Target, a heavy-metal-associated domain-containing protein from Gemmatimonadota: METARLKIGGMTCGHCVETVEKVLQNQGGVRNATVHLDSGAADVEYDAGSIAPEQLIAAVEAEGYTAAIGGNSAGGAR

Starting binder, an antibody Fv with each chain numbered sequentially: VH: EVQLQQSGAELVKAGASVKLSCPASGLTDTFDASHWVKQRPEQGLEWIGRIDLETGKTKFDPKFQGKATITADTSSNTAYLQLSSLTSEDTAVYYCARQTFQGLHYWGQGTTLTVSS VL: DIQMTQSSSSFSVSLGDRVTITCKATEDIKKYLAWYQQKPGSAPRLLISGASKLQTGVPSRFSGSGSGKDYTLSITSLQTEDVATYYCQQLYGEPQTFGGGTKLEIK

Computed backbone of the complex, before any changes:
Amino acid sequence: METARLKIGGMTCGHCVETVEKVLQNQGGVRNATVHLDSGAADVEYDAGSIAPEQLIAAVEAEGYTAAIGGNSAGGAR
Amino acid sequence: EVQLQQSGAELVKAGASVKLSCPASGLTDTFDASHWVKQRPEQGLEWIGRIDLETGKTKFDPKFQGKATITADTSSNTAYLQLSSLTSEDTAVYYCARQTFQGLHYWGQGTTLTVSS
Amino acid sequence: DIQMTQSSSSFSVSLGDRVTITCKATEDIKKYLAWYQQKPGSAPRLLISGASKLQTGVPSRFSGSGSGKDYTLSITSLQTEDVATYYCQQLYGEPQTFGGGTKLEIK
Repeated sequence: METARLKIGGMTCGHCVETVEKVLQNQGGVRNATVHLDSGAADVEYDAGSIAPEQLIAAVEAEGYTAAIGGNSAGGAR
Repeated sequence: EVQLQQSGAELVKAGASVKLSCPASGLTDTFDASHWVKQRPEQGLEWIGRIDLETGKTKFDPKFQGKATITADTSSNTAYLQLSSLTSEDTAVYYCARQTFQGLHYWGQGTTLTVSS
Repeated sequence: DIQMTQSSSSFSVSLGDRVTITCKATEDIKKYLAWYQQKPGSAPRLLISGASKLQTGVPSRFSGSGSGKDYTLSITSLQTEDVATYYCQQLYGEPQTFGGGTKLEIK
């Protein structure tokens, strides 16, 4: 199990947090996902053999948010 | 120091449109949404809507759909509120505010709009 | 849409009082609740976020509590500068609606 921290843009409310949390938790290979409105971030425990961080980002972006590994907007590299 | 310096008071005729501005300085880029709030004389606060500065997406209270438009220019760190088809019901103070975390932490001084017949 | 009700529009208070202001939501807002203070002629000031997190620079006589649909703002030992109108706002759903406000007035 590995942990990824995603920076998520576009979350302004508690319902947004729940939407992103569900999307991440529903990905195959994700053990747990916790989303924090206060920091605009998600902490995701996942099986690296089953899913890559890029797939987590894609799932969040499909819901209309932006996501990056520890970074800012979608498409941002470290 | 964070400052939201709203544009000055407006006196506008009924039926016209107005565009209010809210340039900001001193803000960090951690979690940026710009909100607009209406307050009629001696009345409470009404949430108009917000724009997410990262994604450009807007959301409005249904009461303001078709009345209000919210835009932003990220290069100048300025949010705008446009109000159309003005009536006396639009006479109010309009606040811009920036959301940090779970609240509207930074507020402008308010812009007074008076709609004359 | 989530509606917020502050059942009292005003309170007559005395300096030194303990004051409790309530706010009720039409749905569970899961502690996504902020409290604001507004004095005449000024913009609102954020006091409390997340139902209970006191903002920097806000006196410790202010506190917030609640869960589900029911939330309170408490002021212990009311001071002159606390005479203002207080608003709650829910940030669980959009539109992010305000309560109608509760004005404190000196007896």

The site centred on the target's Gly10–Cys13 loop and the adjoining helix bearing Gly14, His15 and Glu18. The heavy chain met that loop along with Leu37, Asp38 and Gly64, while the light chain covered the start of the helix. All structures and binding effects here were computed and would need confirming by experiment.

## Mutant 1

Here heavy p.Phe31Trp + heavy p.Gln99Asn + light p.Tyr32Val was examined. Predicted binding was diminished. Heavy Phe31 had rested on the target's Met11, Thr12 and Leu37, heavy Gln99 had hydrogen-bonded to the Thr12 backbone, and light Tyr32 had covered Gly14 and Leu37. The mutant could not be placed reliably, and no single substitution could be blamed.

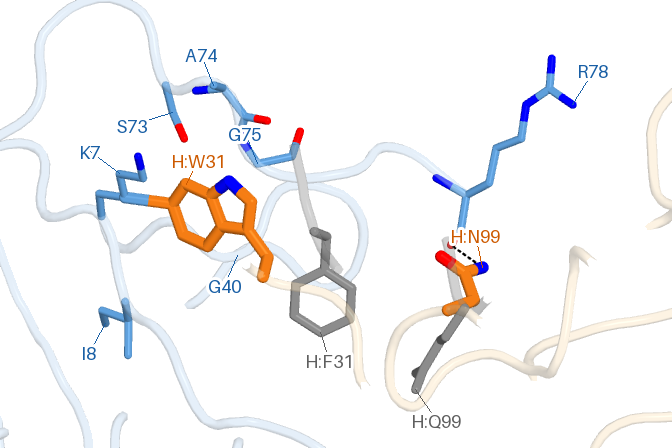
Heavy p.Phe31Trp + p.Gln99Asn with target Lys7, Ile8, Gly40 and Arg78, showing old side chains in gray, new ones in orange and the target in blue. In every panel, a dashed line is a polar contact in that particular model; the text follows the consensus of the predictions, so the two can differ.

## Mutant 2

Honestly, light p.Tyr92Lys looked like a step backward in the prediction. In CDR-L3, Tyr92 had lain against the target's Gly14, His15 and Glu18, hydrogen-bonding to all three. Lysine gave no dependable complex, perhaps because its charge alone could not make up for the lost ring.

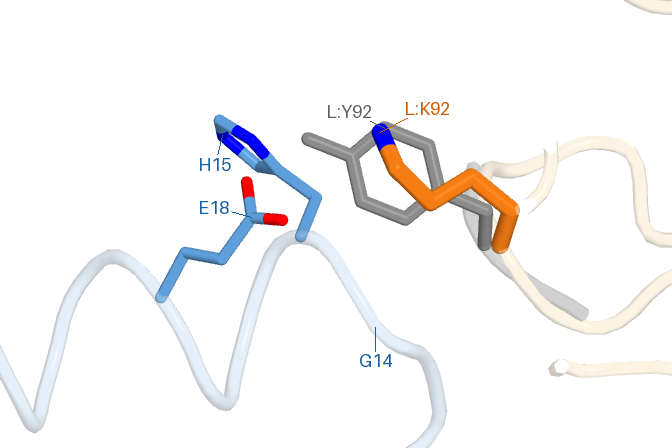
Light p.Tyr92Lys with target Gly14, His15 and Glu18.

## Mutant 3

The takeaway for heavy p.Thr100Asp + heavy p.Gln102Glu + light p.Tyr92Lys: modelled binding improved, and all three were carried forward. Light Lys92 kept the backbone bonds to the target's Gly14 and His15 and formed a salt bridge with Glu18. Heavy Asp100 paired with the target's terminal Arg78, where threonine had made no lasting contact. Heavy Glu102 stayed against Leu37 and Asp38 but traded a hydrogen bond for an awkward like-charge approach to Asp38.

Heavy Phe101 gained packing, while heavy Arg50, Asp52 and Lys57 lost hydrogen bonds. Since Lys92 alone had fared worse, the gain apparently needed one or both heavy substitutions.

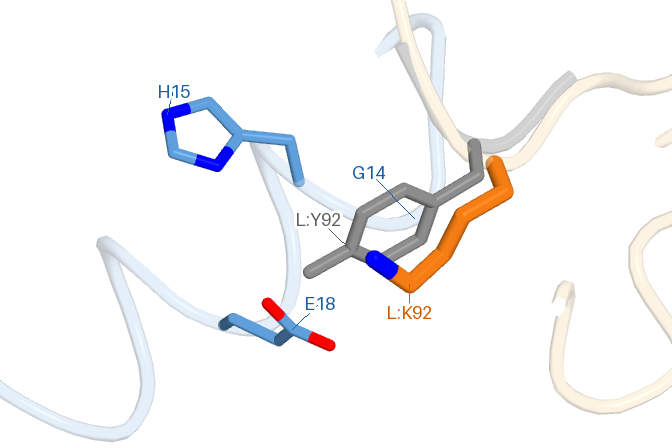
Light p.Tyr92Lys with target Gly14, His15 and Glu18.

## Mutant 4

Predicted binding verdict, heavy p.Phe101Ile: greatly worsened. The CDR-H3 ring had spread over the target's Asp38, Ser39, Gly40 and Arg78, whereas isoleucine left the binding geometry uncertain. A side chain branched close to the backbone may have suited this stretch poorly.

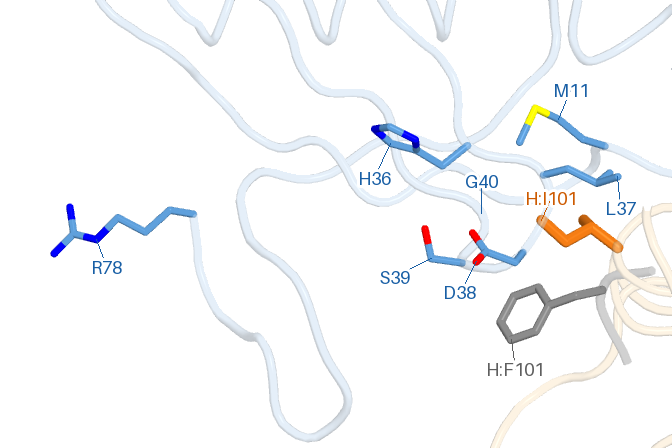
Heavy p.Phe101Ile with target Leu37, Asp38, Ser39, Gly40 and Arg78.

## Mutant 5

When light p.Tyr32Asn was introduced into the incumbent, computed binding was sharply weakened. The CDR-L1 tyrosine had covered the target's Gly14 and Leu37, and asparagine yielded no credible placement. Glycine leaves room for a broad ring, which probably explained why neither asparagine nor the valine in mutant 1 stood in for it.

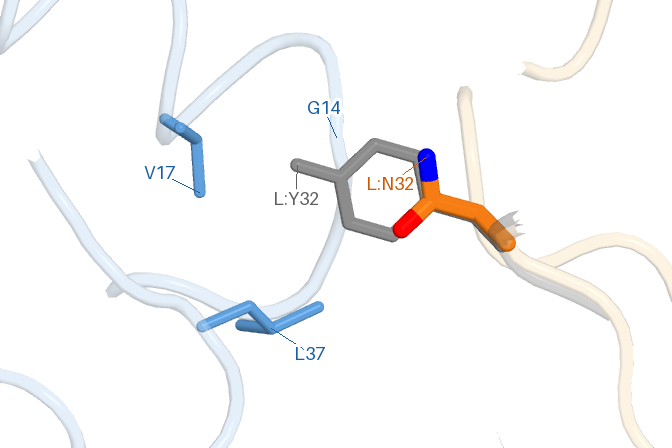
Light p.Tyr32Asn, overlaid on the incumbent's pose, with target Gly14, Val17 and Leu37.

## Mutant 6

Here heavy p.Arg50Leu was examined. Predicted binding was enhanced, and the substitution was kept. Having lost its hydrogen bond in mutant 3, this CDR-H2 arginine only grazed the target's Thr12, whereas leucine packed against it. A nonpolar neighbour for threonine's methyl group plausibly served better than an idle charge.

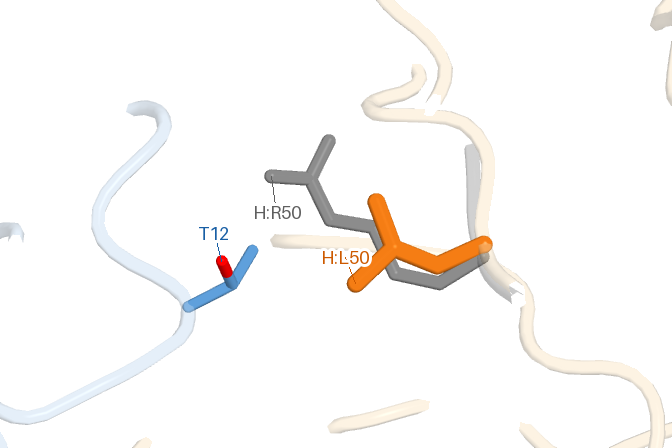
Heavy p.Arg50Leu with target Thr12.

## Mutant 7

Honestly, heavy p.Asp52Ser looked like an improvement in the model, and it joined the incumbent. Both residues merely brushed the target's Gly10, but nearby heavy Glu54 now settled against Gly9. Removing a carboxylate that no longer bonded to the target may have let CDR-H2 sit more comfortably.

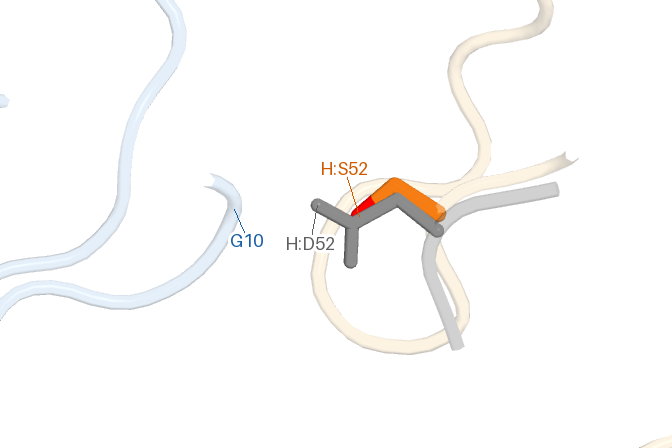
Heavy p.Asp52Ser with target Gly10.

## Mutant 8

The takeaway for heavy p.Thr55Ser + heavy p.Phe101Met + light p.Gly93Gln: predicted binding deteriorated. Met101 retained the target's Asp38, Ser39 and Arg78 but lost Gly40. Ser55 gave up faint contacts with Gly9 and Gly10, and Gln93 added only a touch on His15. New hydrogen bonds from heavy Thr30 to Arg78 and heavy Asp32 to Gly10 evidently did not compensate, though the source of the loss stayed unresolved.

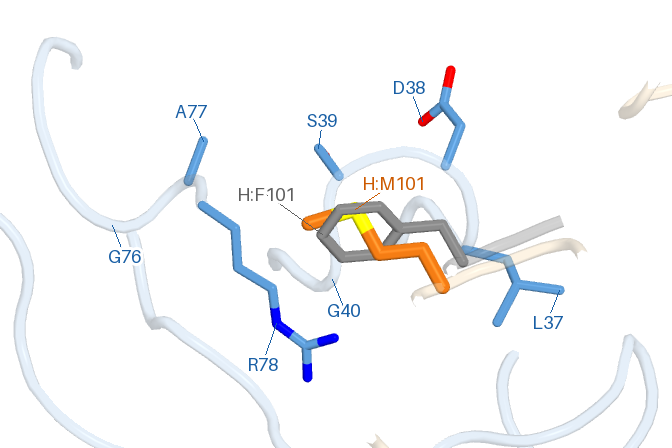
Heavy p.Phe101Met with target Asp38, Ser39, Gly40 and Arg78.

## Mutant 9

Predicted binding verdict, light p.Lys53Arg: steady. Both CDR-L2 side chains formed a salt bridge with the target's Asp38, and arginine's added packing brought no clear benefit. Either positive charge seemed adequate, and lysine stayed.

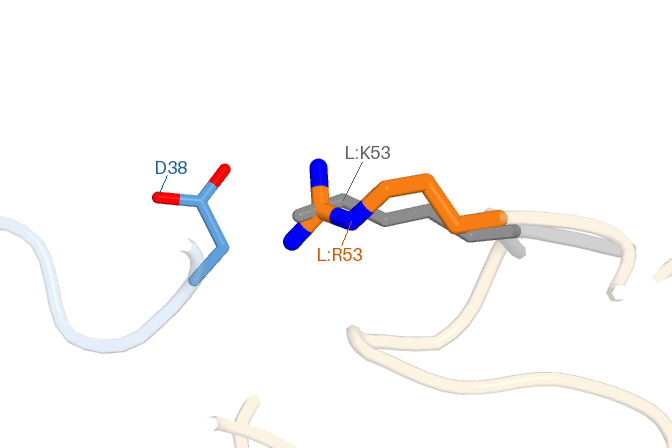
Light p.Lys53Arg with target Asp38.

## Mutant 10

When heavy p.Phe101Gly + light p.Gly93Ser + light p.Gln96Thr was introduced into the incumbent, modelled binding was improved, and all three were retained. Gly101 gave up the ring's packing and only skimmed the target's Leu37, Asp38 and Arg78. Thr96 lost glutamine's hydrogen bond to the Thr12 backbone, and both it and Ser93 made only marginal contacts around Cys13. These thinner contacts did not explain the gain. Smaller side chains or a more flexible CDR-H3 may have eased the fit, but no substitution was isolated.

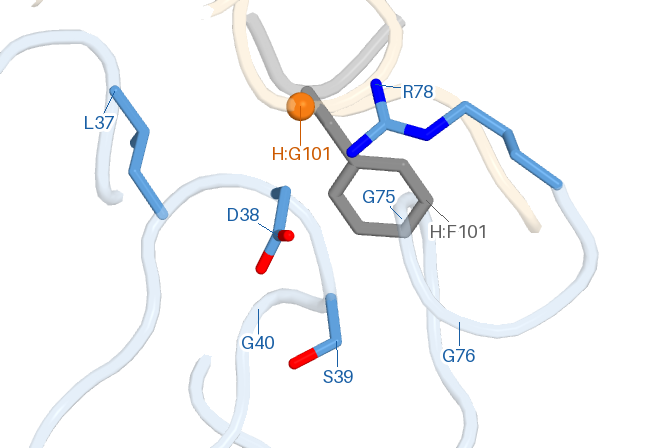
Heavy p.Phe101Gly with target Leu37, Asp38, Ser39, Gly40 and Arg78.

## Mutant 11

Here light p.Glu94Leu was examined. Predicted binding was diminished. Leucine still packed against the target's Cys13 but could not reproduce glutamate's hydrogen bond to Thr12, suggesting that this position needed a polar acceptor as well as bulk.

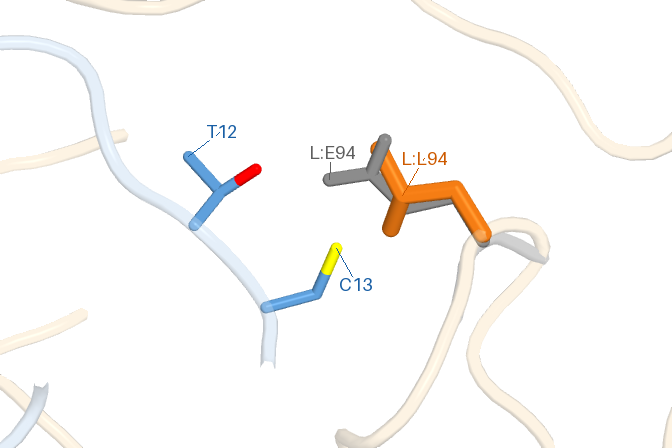
Light p.Glu94Leu with target Thr12 and Cys13.

## Mutant 12

Honestly, heavy p.Gly101Leu looked like a large step backward in the prediction. Where glycine had made little contact, leucine reached the target's Met11, Val17 and Leu37. However, the light Lys53 salt bridge to Asp38 vanished, as did the like-charge approach of heavy Glu102. The new hydrophobic contact may have displaced the binder from Asp38. Bulk alone was an incomplete explanation, since phenylalanine had been tolerated earlier.

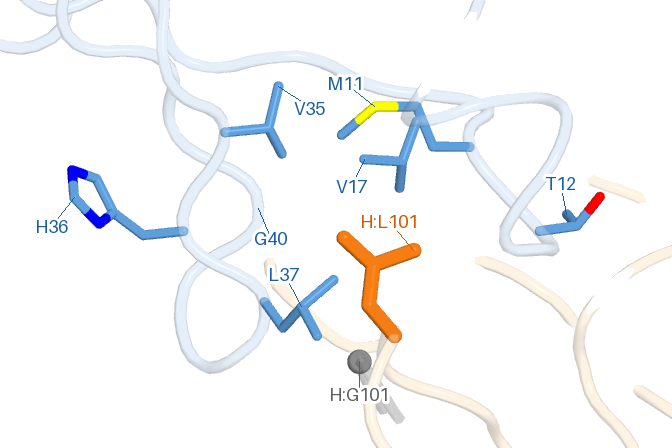
Heavy p.Gly101Leu with target Met11, Val17 and Leu37.

## Mutant 13

The takeaway for heavy p.Lys57Leu + heavy p.Glu102His + light p.Thr96Val: computed binding deteriorated badly. Lys57 had by then regained its hydrogen bond to the target's Gly64 backbone, and leucine lost touch with the target. His102 kept the packing on Leu37 and Asp38 and exchanged the charge repulsion for a backbone hydrogen bond to Asp38. Val96, like threonine, hardly reached Cys13. Losing Lys57 was a plausible cause, but it was not tested separately.

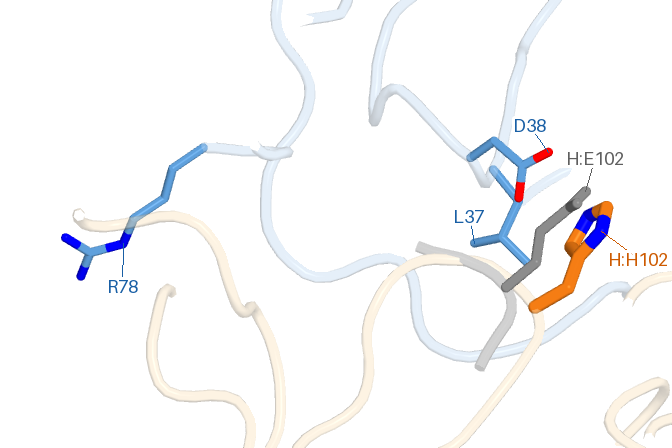
Heavy p.Glu102His with target Leu37, Asp38 and Arg78.

## Mutant 14

Predicted binding verdict, heavy p.Thr30Ala: steady. Neither residue at this CDR-H1 position held a persistent contact with the target, so there was presumably little to gain or lose. Threonine remained.

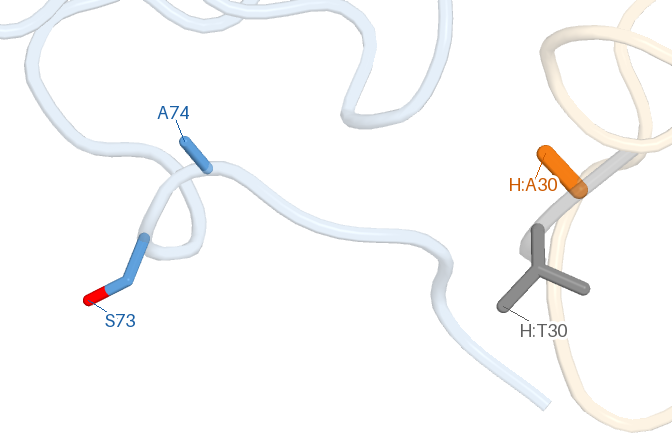
Heavy p.Thr30Ala with target Ser73 and Ala74.

## Mutant 15

When light p.Lys53Phe + light p.Leu91Phe + light p.Glu94Pro was introduced into the incumbent, predicted binding was weakened. Phe53 exchanged the salt bridge to the target's Asp38 for packing on Arg78, while Phe91 preserved the backbone bond to Gly14. Pro94 kept Cys13 but lost the Thr12 hydrogen bond, echoing mutant 11. Either missing polar contact could have contributed.

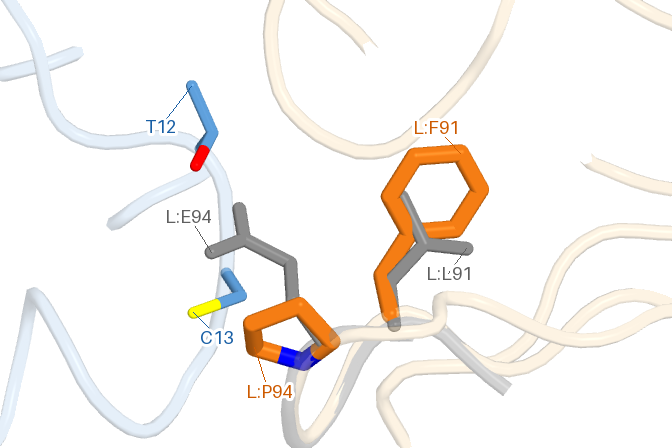
Light p.Leu91Phe + p.Glu94Pro with target Thr12 and Cys13.

## Mutant 16

Here heavy p.Glu54Asp was examined. Modelled binding was essentially unaffected. Glutamate had packed against the target's Gly9 and Thr66 and hydrogen-bonded to Thr66. The shorter aspartate kept Gly9 and bonded to the Gly10 backbone instead, apparently an even trade. Glutamate stayed.

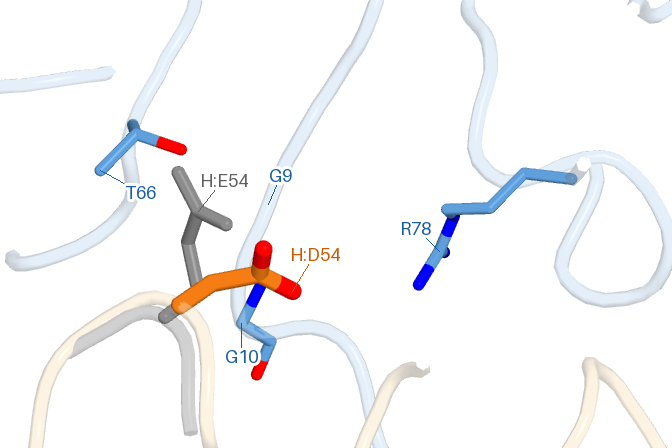
Heavy p.Glu54Asp with target Gly9, Gly10 and Thr66.

## The final design

Mutant 10 was the best overall, with a confidently modelled interface and predicted binding far better than the start. It carried heavy p.Arg50Leu + p.Asp52Ser + p.Thr100Asp + p.Phe101Gly + p.Gln102Glu and light p.Tyr92Lys + p.Gly93Ser + p.Gln96Thr.

Final sequence: VH: EVQLQQSGAELVKAGASVKLSCPASGLTDTFDASHWVKQRPEQGLEWIGLISLETGKTKFDPKFQGKATITADTSSNTAYLQLSSLTSEDTAVYYCARQDGEGLHYWGQGTTLTVSS VL: DIQMTQSSSSFSVSLGDRVTITCKATEDIKKYLAWYQQKPGSAPRLLISGASKLQTGVPSRFSGSGSGKDYTLSITSLQTEDVATYYCQQLKSEPTTFGGGTKLEIK

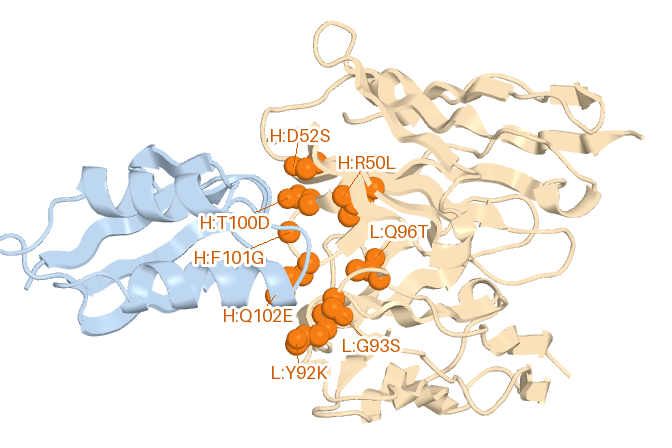
The whole final complex, with the target in pale blue, the binder in pale orange and side chains that differ from the start as orange spheres.

## What the target wanted

Around the target's Thr12, the predictions favored nonpolar packing from heavy Leu50 and a hydrogen-bond acceptor at light 94, with heavy Gln99 bonding to the backbone. At Gly14 and Leu37 they favored the aromatic ring of light Tyr32, while the backbone of light 91 and 92 held the start of the helix.

Positive side chains met the target's acids: light Lys30 and Lys92 at Glu18, and lysine or arginine at light 53 opposite Asp38. Lys92 helped only as part of a combination, and heavy Glu102 remained despite its like charge beside Asp38. In CDR-H2, the favored arrangement had serine at heavy 52, either acid at 54 and lysine at 57 reaching the Gly64 backbone.

The predictions argued against shrinking light Tyr32, making light 94 nonpolar, or placing isoleucine or leucine at heavy 101, where the best design had glycine. Added hydrophobic contact did not pay in the mutants that lost the Asp38 salt bridge.